# An antibody meets the helix and loops of a DUF1659 protein

Let's begin with a leucine. It sits at the very end of a helix, where it offers a binder both a greasy side chain to lean on and a stretch of backbone open to hydrogen bonding. It belongs to our target, a DUF1659 domain-containing protein from Mesobacillus maritimus.

Here is the target: MAQQHIKNTRLTLVYETGLNEKGEPIFKGKSYSTIKMSATADQLHQAAVALSGLCVNPLSSIERTDNYDVM

And here is the antibody Fv we start from: VH: EVQLVQSGGDLVQPGGSLRLSCAVSGFTFNSHIDTWVRQAPGRGLEWVSLIVNVVLEEYADSVKGRFTISRDNSKNTLYLQMNSLRVEDTAVYYCARTRGGPGDRAPLAYWGQGTLVTVSS VL: DIQMTQSPSALSASVGDRVTITCQASQDVDIAVNWYQQKPGKAPKLLIYDASTLETGVPSRFSGGGSGTDFTFTISSLQPEDIATYYCHQREDLPQTFGQGTKVELK

Predicted structure:
Amino acid sequence: MAQQHIKNTRLTLVYETGLNEKGEPIFKGKSYSTIKMSATADQLHQAAVALSGLCVNPLSSIERTDNYDVM
Amino acid sequence: EVQLVQSGGDLVQPGGSLRLSCAVSGFTFNSHIDTWVRQAPGRGLEWVSLIVNVVLEEYADSVKGRFTISRDNSKNTLYLQMNSLRVEDTAVYYCARTRGGPGDRAPLAYWGQGTLVTVSS
Amino acid sequence: DIQMTQSPSALSASVGDRVTITCQASQDVDIAVNWYQQKPGKAPKLLIYDASTLETGVPSRFSGGGSGTDFTFTISSLQPEDIATYYCHQREDLPQTFGQGTKVELK
């Protein structure tokens, strides 16, 4: 019977860094790969808010990526 | 008024262990970052570790694998567990916290009084 | 790692003098630079964040400027209570790093 096991979790904070020539937003991501895999959505959101203070650009979105081993 | 009160400093032998505590009183927002900064005698400030909620921990290379930062939210207390201590870990250790409020730029706004850790034979 | 290099390491000045300290980052840190004052035997105290924003309650004789890699910290008219060591600090990247400090003394 195949199973999947969480391998790691990455948190990506997406920032709006300016406008292009057409006036559309430009985005840039910053990723953290040392995230506790057991973190809840609420914990990740609080952490993202705290980390967003380190960046001068406004936070646009918060993304979680989970990688699994299938065995 | 936010106050950070530190404890746990001591004289220890090389290879020993010590746990530092930093009890925070007063109001702070939940989206804060807690940090340990140390200062060897006669030297400048050195960033040691930070913790963001119970989600993210980061360490200076010089302490990775030996030091563990942790936080007990129910007691509003920050800890630094120091294992395999070396003479070069001798320093005053400061805890610090950001405000964490709306629009916070995360400077180290609040500091503990410092506690001395001496590692010698 | 981003290195923060302060200049000078130490200086002597008279009451009323303008004091300028510089800090250079080894990589672009935008405005993510803070300045701290540390008096002997005391914890550091935040003076300036985001390169130029004065912390609440800090006297207006303190100021900061710069962006990218080159930053300045200025005391417009040195007072006796300003005798301390001053540190720049980048918080753009991990590990966070401090300059080596600048000791300000009275002549």

Every structure and binding effect you will meet comes from computation, not measurement. Antibody residues are marked heavy or light and numbered sequentially along each chain; residues without that mark are the target's.

Our leucine is target L54, and the starting design surrounds it with heavy I33, heavy A106 and light R91. Back along the helix, heavy V52 rests on A47 and L51, and heavy N53 hydrogen-bonds to Q46. Before the helix comes a loop carrying K36, held by heavy CDR2, and before that a strand carrying K30 and Y32. After it come C55 and V56, which meet heavy R105.

Each variant makes a few swaps in the parent, the best design so far, and is judged against it.

## The K36 loop and the helix beside it

We start with heavy I33Y and heavy V55P, and computed binding goes down. In the parent, heavy I33 lies against A50 and L54, while heavy V55 nestles among I35, A39, Q43 and A47 and pairs its backbone with that of K36. The variant has no reliable pose, so we can only infer why: proline lacks a backbone NH to donate, and tyrosine may be too bulky for the helix face. We keep neither swap.

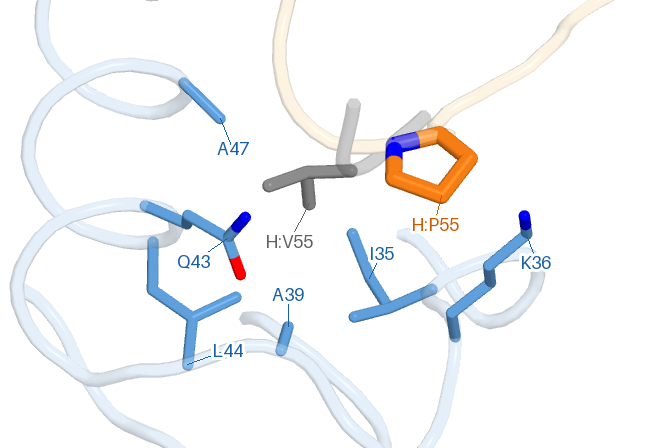
Heavy V55P, with the old side chain in gray, the new one in orange, and target residues including I35, K36, A39 and Q43 in blue. Only one of the repeated predictions is pictured each time, with dashes for its possible hydrogen bonds; the discussion ignores those that don't recur across predictions.

Next come heavy E57D and light D93S, which leave predicted binding about where it was. The shorter acid at heavy 57 still forms the salt bridge to K36. The serine at light 93 gives up a salt bridge to K30, suggesting that this charge pair contributes little, as is common where water competes for charges. The parent stays.

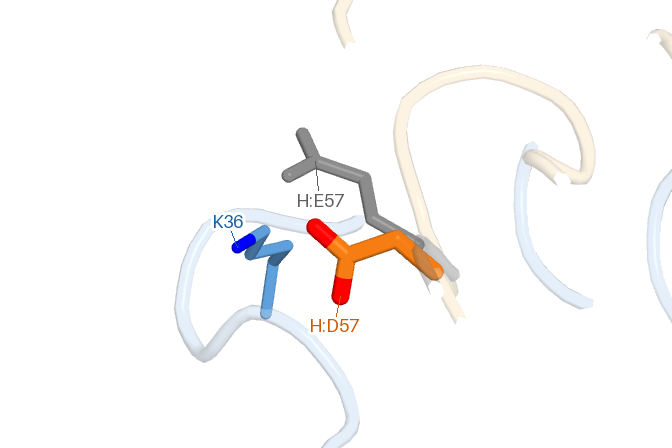
Heavy E57D beside target K36.

Now take heavy S31N, V52I and E57D with light R91I. This variant is predicted to bind more weakly. Heavy 31 loosens its hold on A50, the larger heavy I52 adds A50 to its neighbors, and heavy D57 trades the K36 salt bridge for a backbone hydrogen bond to T34. Light I91 still touches L54 but cannot hydrogen-bond to it. Heavy L56 also leaves L51, so perhaps the extra bulk nudges heavy CDR2, but we cannot single out a swap, and all are dropped.

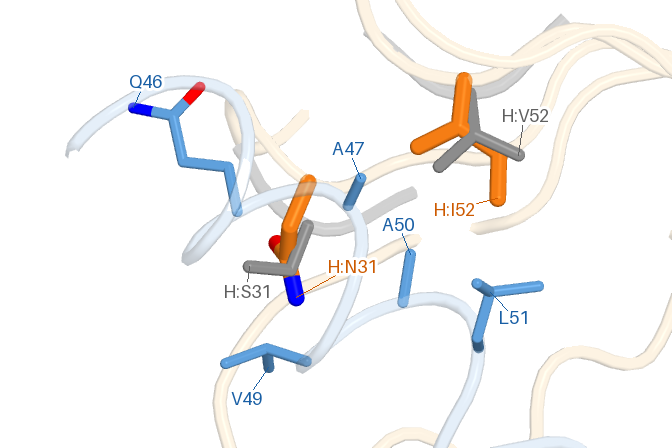
Heavy V52I and heavy S31N with target Q46, A47, V49, A50 and L51.

With heavy N53Y and heavy D104N, computed binding holds roughly level. The tyrosine replaces a hydrogen bond to Q46 with packing against Q43 and Q46, plausibly a fair exchange, since a ring can lie along glutamine side chains. Heavy 104, in CDR3, only grazes G53 either way. We stay with the parent.

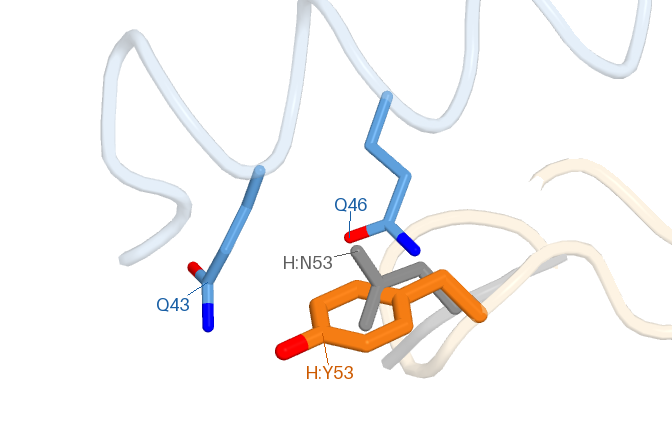
Heavy N53Y next to target Q43 and Q46.

What about heavy E58D with light E92Y? There is no real change in predicted binding. Heavy 58 loses a faint contact with T34, and light 92 goes from a backbone hydrogen bond with K30 to merely brushing it. These positions at the edge of the site seem tolerant, but neither swap is carried forward.

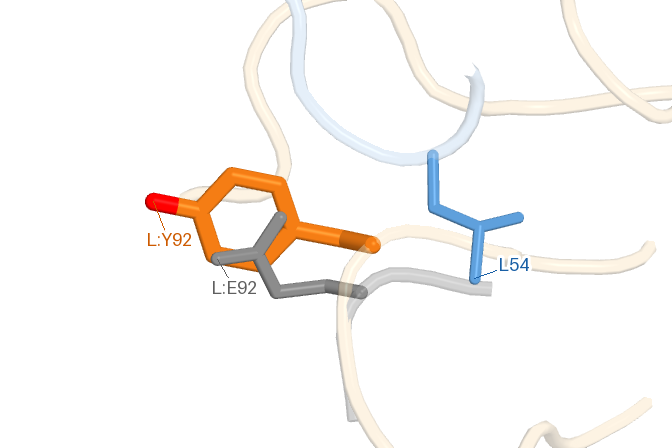
Light E92Y, shown with target L54.

## Along the helix to its tip

The next variant combines heavy I33L, N53S and R105I with light R91Y, and the set is predicted to weaken binding. No trustworthy pose emerges. In the parent, these positions supply packing on A50, L54 and V56, along with hydrogen bonds to Q46 and to the backbone of L54 and C55. Helix ends expose carbonyl oxygens that welcome donors such as arginine, so removing both arginines may leave that end poorly served. The parent stands.

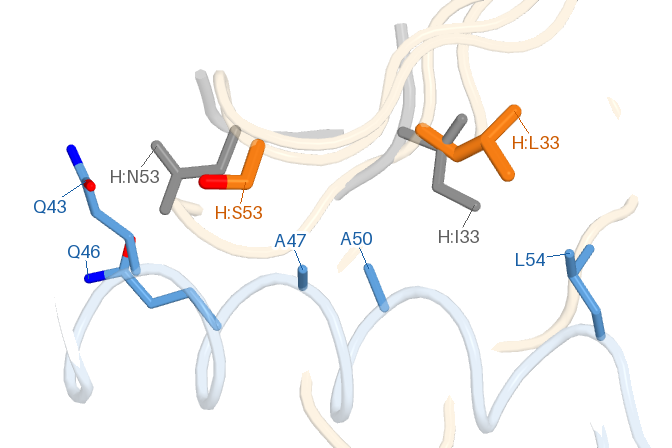
Heavy N53S and heavy I33L with target Q43, Q46, A47, A50 and L54.

Pair heavy H32W with heavy R105I, and computed binding falls. The tryptophan settles against Q46 and A50, where histidine hardly reached the helix. But heavy I105 loses the hydrogen bond to the C55 backbone and the contact with V56, while heavy S31 comes off A50 and heavy A106 off L54. The missing arginine is a plausible cause, and so is crowding by the big ring. Both swaps are set aside.

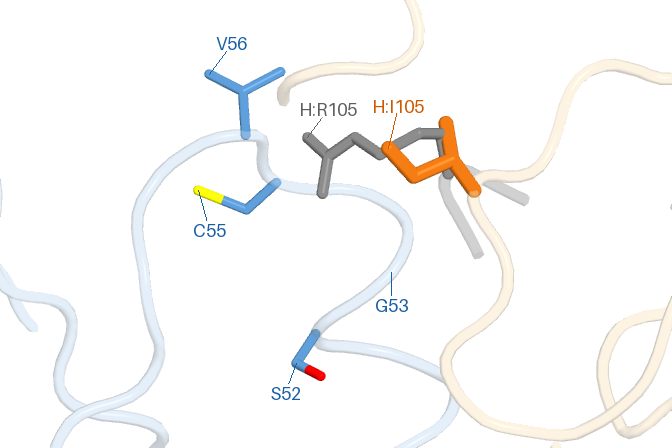
Heavy R105I near target S52, G53, C55 and V56.

Now heavy S31N and heavy D34M, both in CDR1. The variant is predicted to bind more tightly. Heavy N31 rests on A50 as serine did, and heavy 34 has no lasting target contact before or after. The gains appear elsewhere: heavy V54 and heavy E57 make backbone hydrogen bonds to K36 and T34, respectively, and heavy A106 meets G53. Perhaps replacing a charge with methionine helps the loops settle, though the swaps are not tested separately. This becomes the parent.

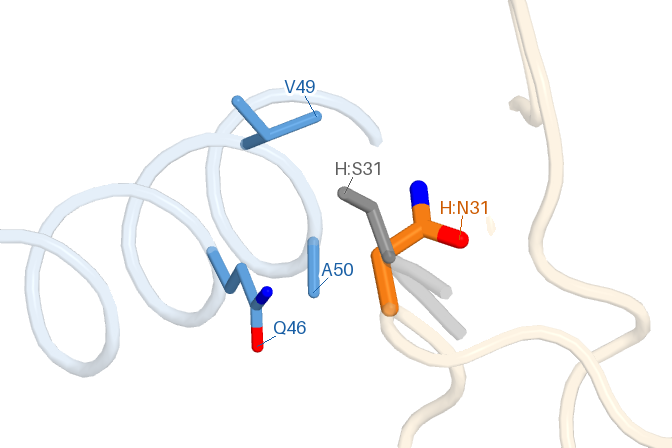
Heavy S31N with target Q46, V49 and A50.

To that we add heavy D104V and light A32N, R91L and P95R, and computed binding goes up. Light N32 hydrogen-bonds to the L54 backbone, which alanine's side chain cannot do. Light 91 gives up its hydrogen bond, made in this parent to the G53 backbone, but stays against L54 as a leucine. One reading is a division of labor, with an amide for the backbone and a hydrocarbon for the side chain.

Heavy V104 still only skims G53, and light R95 finds no stable partner on the target, though either could act indirectly. Heavy E57 also regains its salt bridge to K36. All four swaps enter the new parent.

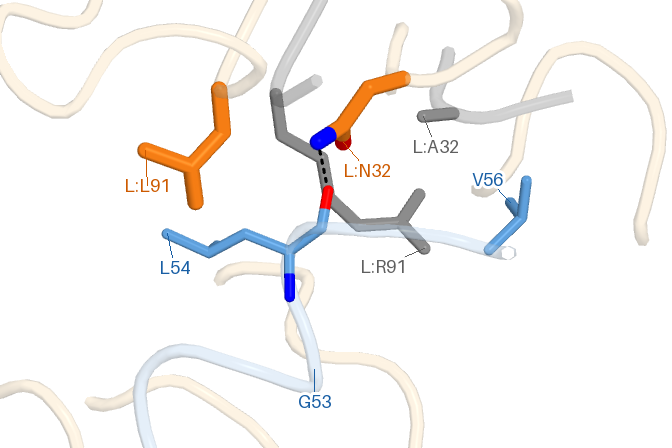
Light R91L and light A32N with target G53, L54 and V56.

## The rim at V49 and V56

Heavy G101E with light D50E is predicted to weaken binding. The longer light E50, in CDR2, reaches V56. Heavy 101, however, loses its slight touch on V49, heavy P102 leaves V49 too, and heavy R105 shifts a hydrogen bond from the backbone of G53 to that of L54. Glycine may permit a shape of heavy CDR3 that glutamate disfavors. We keep the parent.

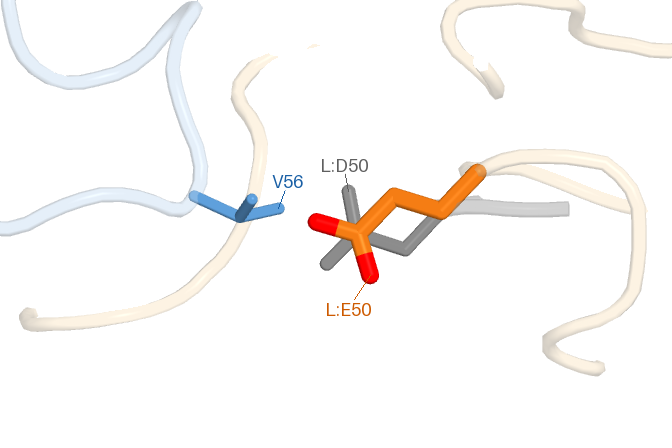
Light D50E beside target V56.

Try heavy N31R and heavy E57I, and computed binding is essentially unchanged. The arginine leaves V49 and only brushes A50, while the isoleucine forfeits the K36 salt bridge. New contacts may compensate, including heavy I33 against L51 and a hydrogen bond from heavy N53 to the Q43 backbone. So this salt bridge also looks dispensable, although neither swap is adopted.

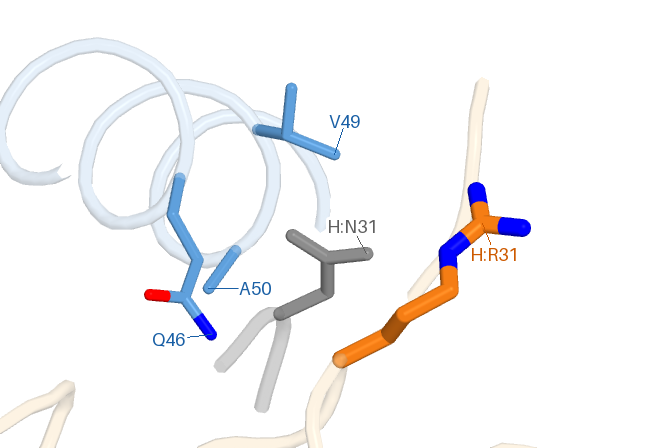
Heavy N31R with target Q46, V49 and A50.

A variant carrying heavy N31H and heavy A106L is predicted to bind more weakly. The histidine sits on Q46 instead of V49. In the parent, heavy A106 lies close enough to G53 for their backbones to hydrogen-bond; leucine adds contact with L54 but loses that bond, and heavy I33 comes off A50. A small side chain may be what allows the close approach. The parent is unchanged.

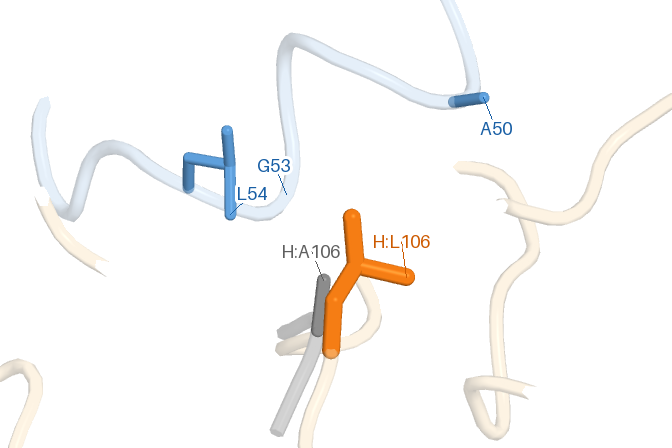
Heavy A106L with target A50, G53 and L54.

## The A47 and L51 face and the neighboring strand

Consider heavy I33D, V52I and E58Q with light I31F. Computed binding drops sharply, and no dependable pose remains. In the parent, heavy I33 and heavy V52 cover the nonpolar face formed by A47, A50, L51 and L54, heavy E58 hydrogen-bonds to T34, and light I31 touches V56. Burying aspartate against that face should be costly, which makes it a natural suspect, but the other swaps may contribute. None is kept.

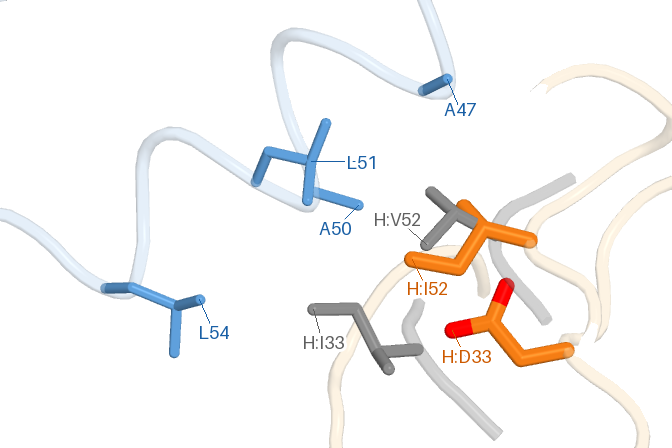
Heavy V52I and heavy I33D with target A47, A50, L51 and L54.

Then heavy F29N and light E92Y, which together are predicted to strengthen binding. Heavy 29, in CDR1, makes no sustained target contact in either form, and light 92 just grazes K30 in both. Elsewhere, heavy A106 gains contact with L54, while heavy N53 lets go of Q43 and heavy E58 loses its hydrogen bond to T34. The contacts do not really explain the gain, and light E92Y appeared earlier in a neutral variant. Both swaps pass into the parent.

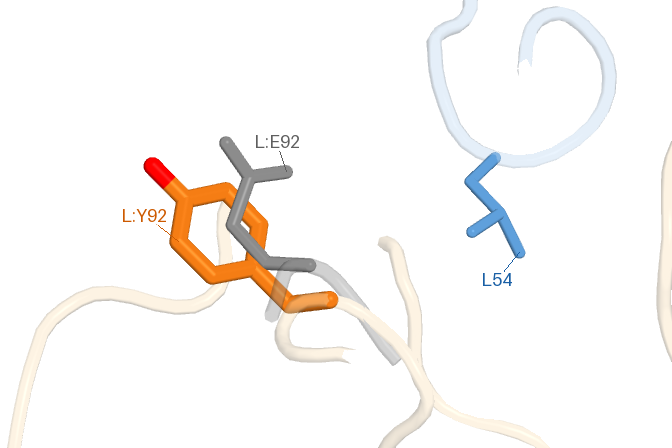
Light E92Y, drawn with target L54.

With heavy V52Y and heavy E58S, the antibody is predicted to bind far more weakly. Heavy V52 fits against A47 and L51 in the parent, whereas heavy E58 scarcely reaches T34. The variant cannot be placed with confidence, but a reasonable inference is that tyrosine's ring has no room where valine sits. We retain the parent.

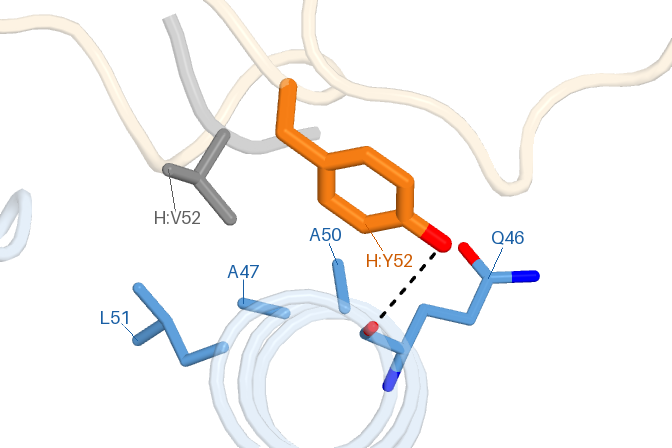
Heavy V52Y with target Q46, A47, A50 and L51.

## The whole interface

The best design overall is the one that gained heavy F29N and light E92Y. It also inherits heavy S31N, D34M and D104V and light A32N, R91L and P95R. It is predicted to bind far more tightly than the start, with a confidently modelled interface.

Here is its sequence: VH: EVQLVQSGGDLVQPGGSLRLSCAVSGFTNNNHIMTWVRQAPGRGLEWVSLIVNVVLEEYADSVKGRFTISRDNSKNTLYLQMNSLRVEDTAVYYCARTRGGPGVRAPLAYWGQGTLVTVSS VL: DIQMTQSPSALSASVGDRVTITCQASQDVDINVNWYQQKPGKAPKLLIYDASTLETGVPSRFSGGGSGTDFTFTISSLQPEDIATYYCHQLYDLRQTFGQGTKVELK

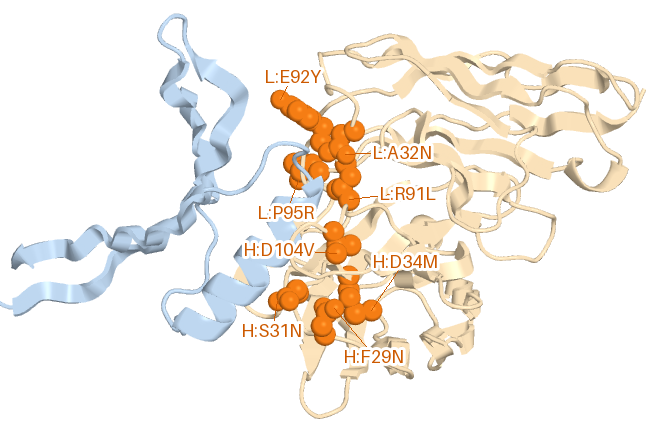
The final complex, with the target in pale blue, the antibody in pale orange, and side chains that differ from the start as orange spheres.

So what does this target want? The predictions favor compact, nonpolar side chains along its helix: isoleucine at heavy 33 over A50 and L54, and valine at heavy 52 over A47 and L51. Every variant altering either loses computed binding, though always alongside other swaps. Nearby, heavy L56 and light L94 cover Y32, and heavy V55 pairs its backbone with that of K36.

At the helix tip, the favored design offers hydrogen bonds to the target's backbone, from heavy R105 to G53 and C55, from light N32 to L54, and from the backbone of little heavy A106 to G53. Light L91 supplies nonpolar contact with L54. The salt bridges to K30 and K36 appear to matter less.

The predictions argue against rings or charge on the snug helix face, proline at heavy 55, larger side chains at heavy 101 and 106, and loss of the arginine at heavy 105. They also favor looking beyond the contacts, because every variant that raises computed binding includes a swap at a position with no steady hold on the target.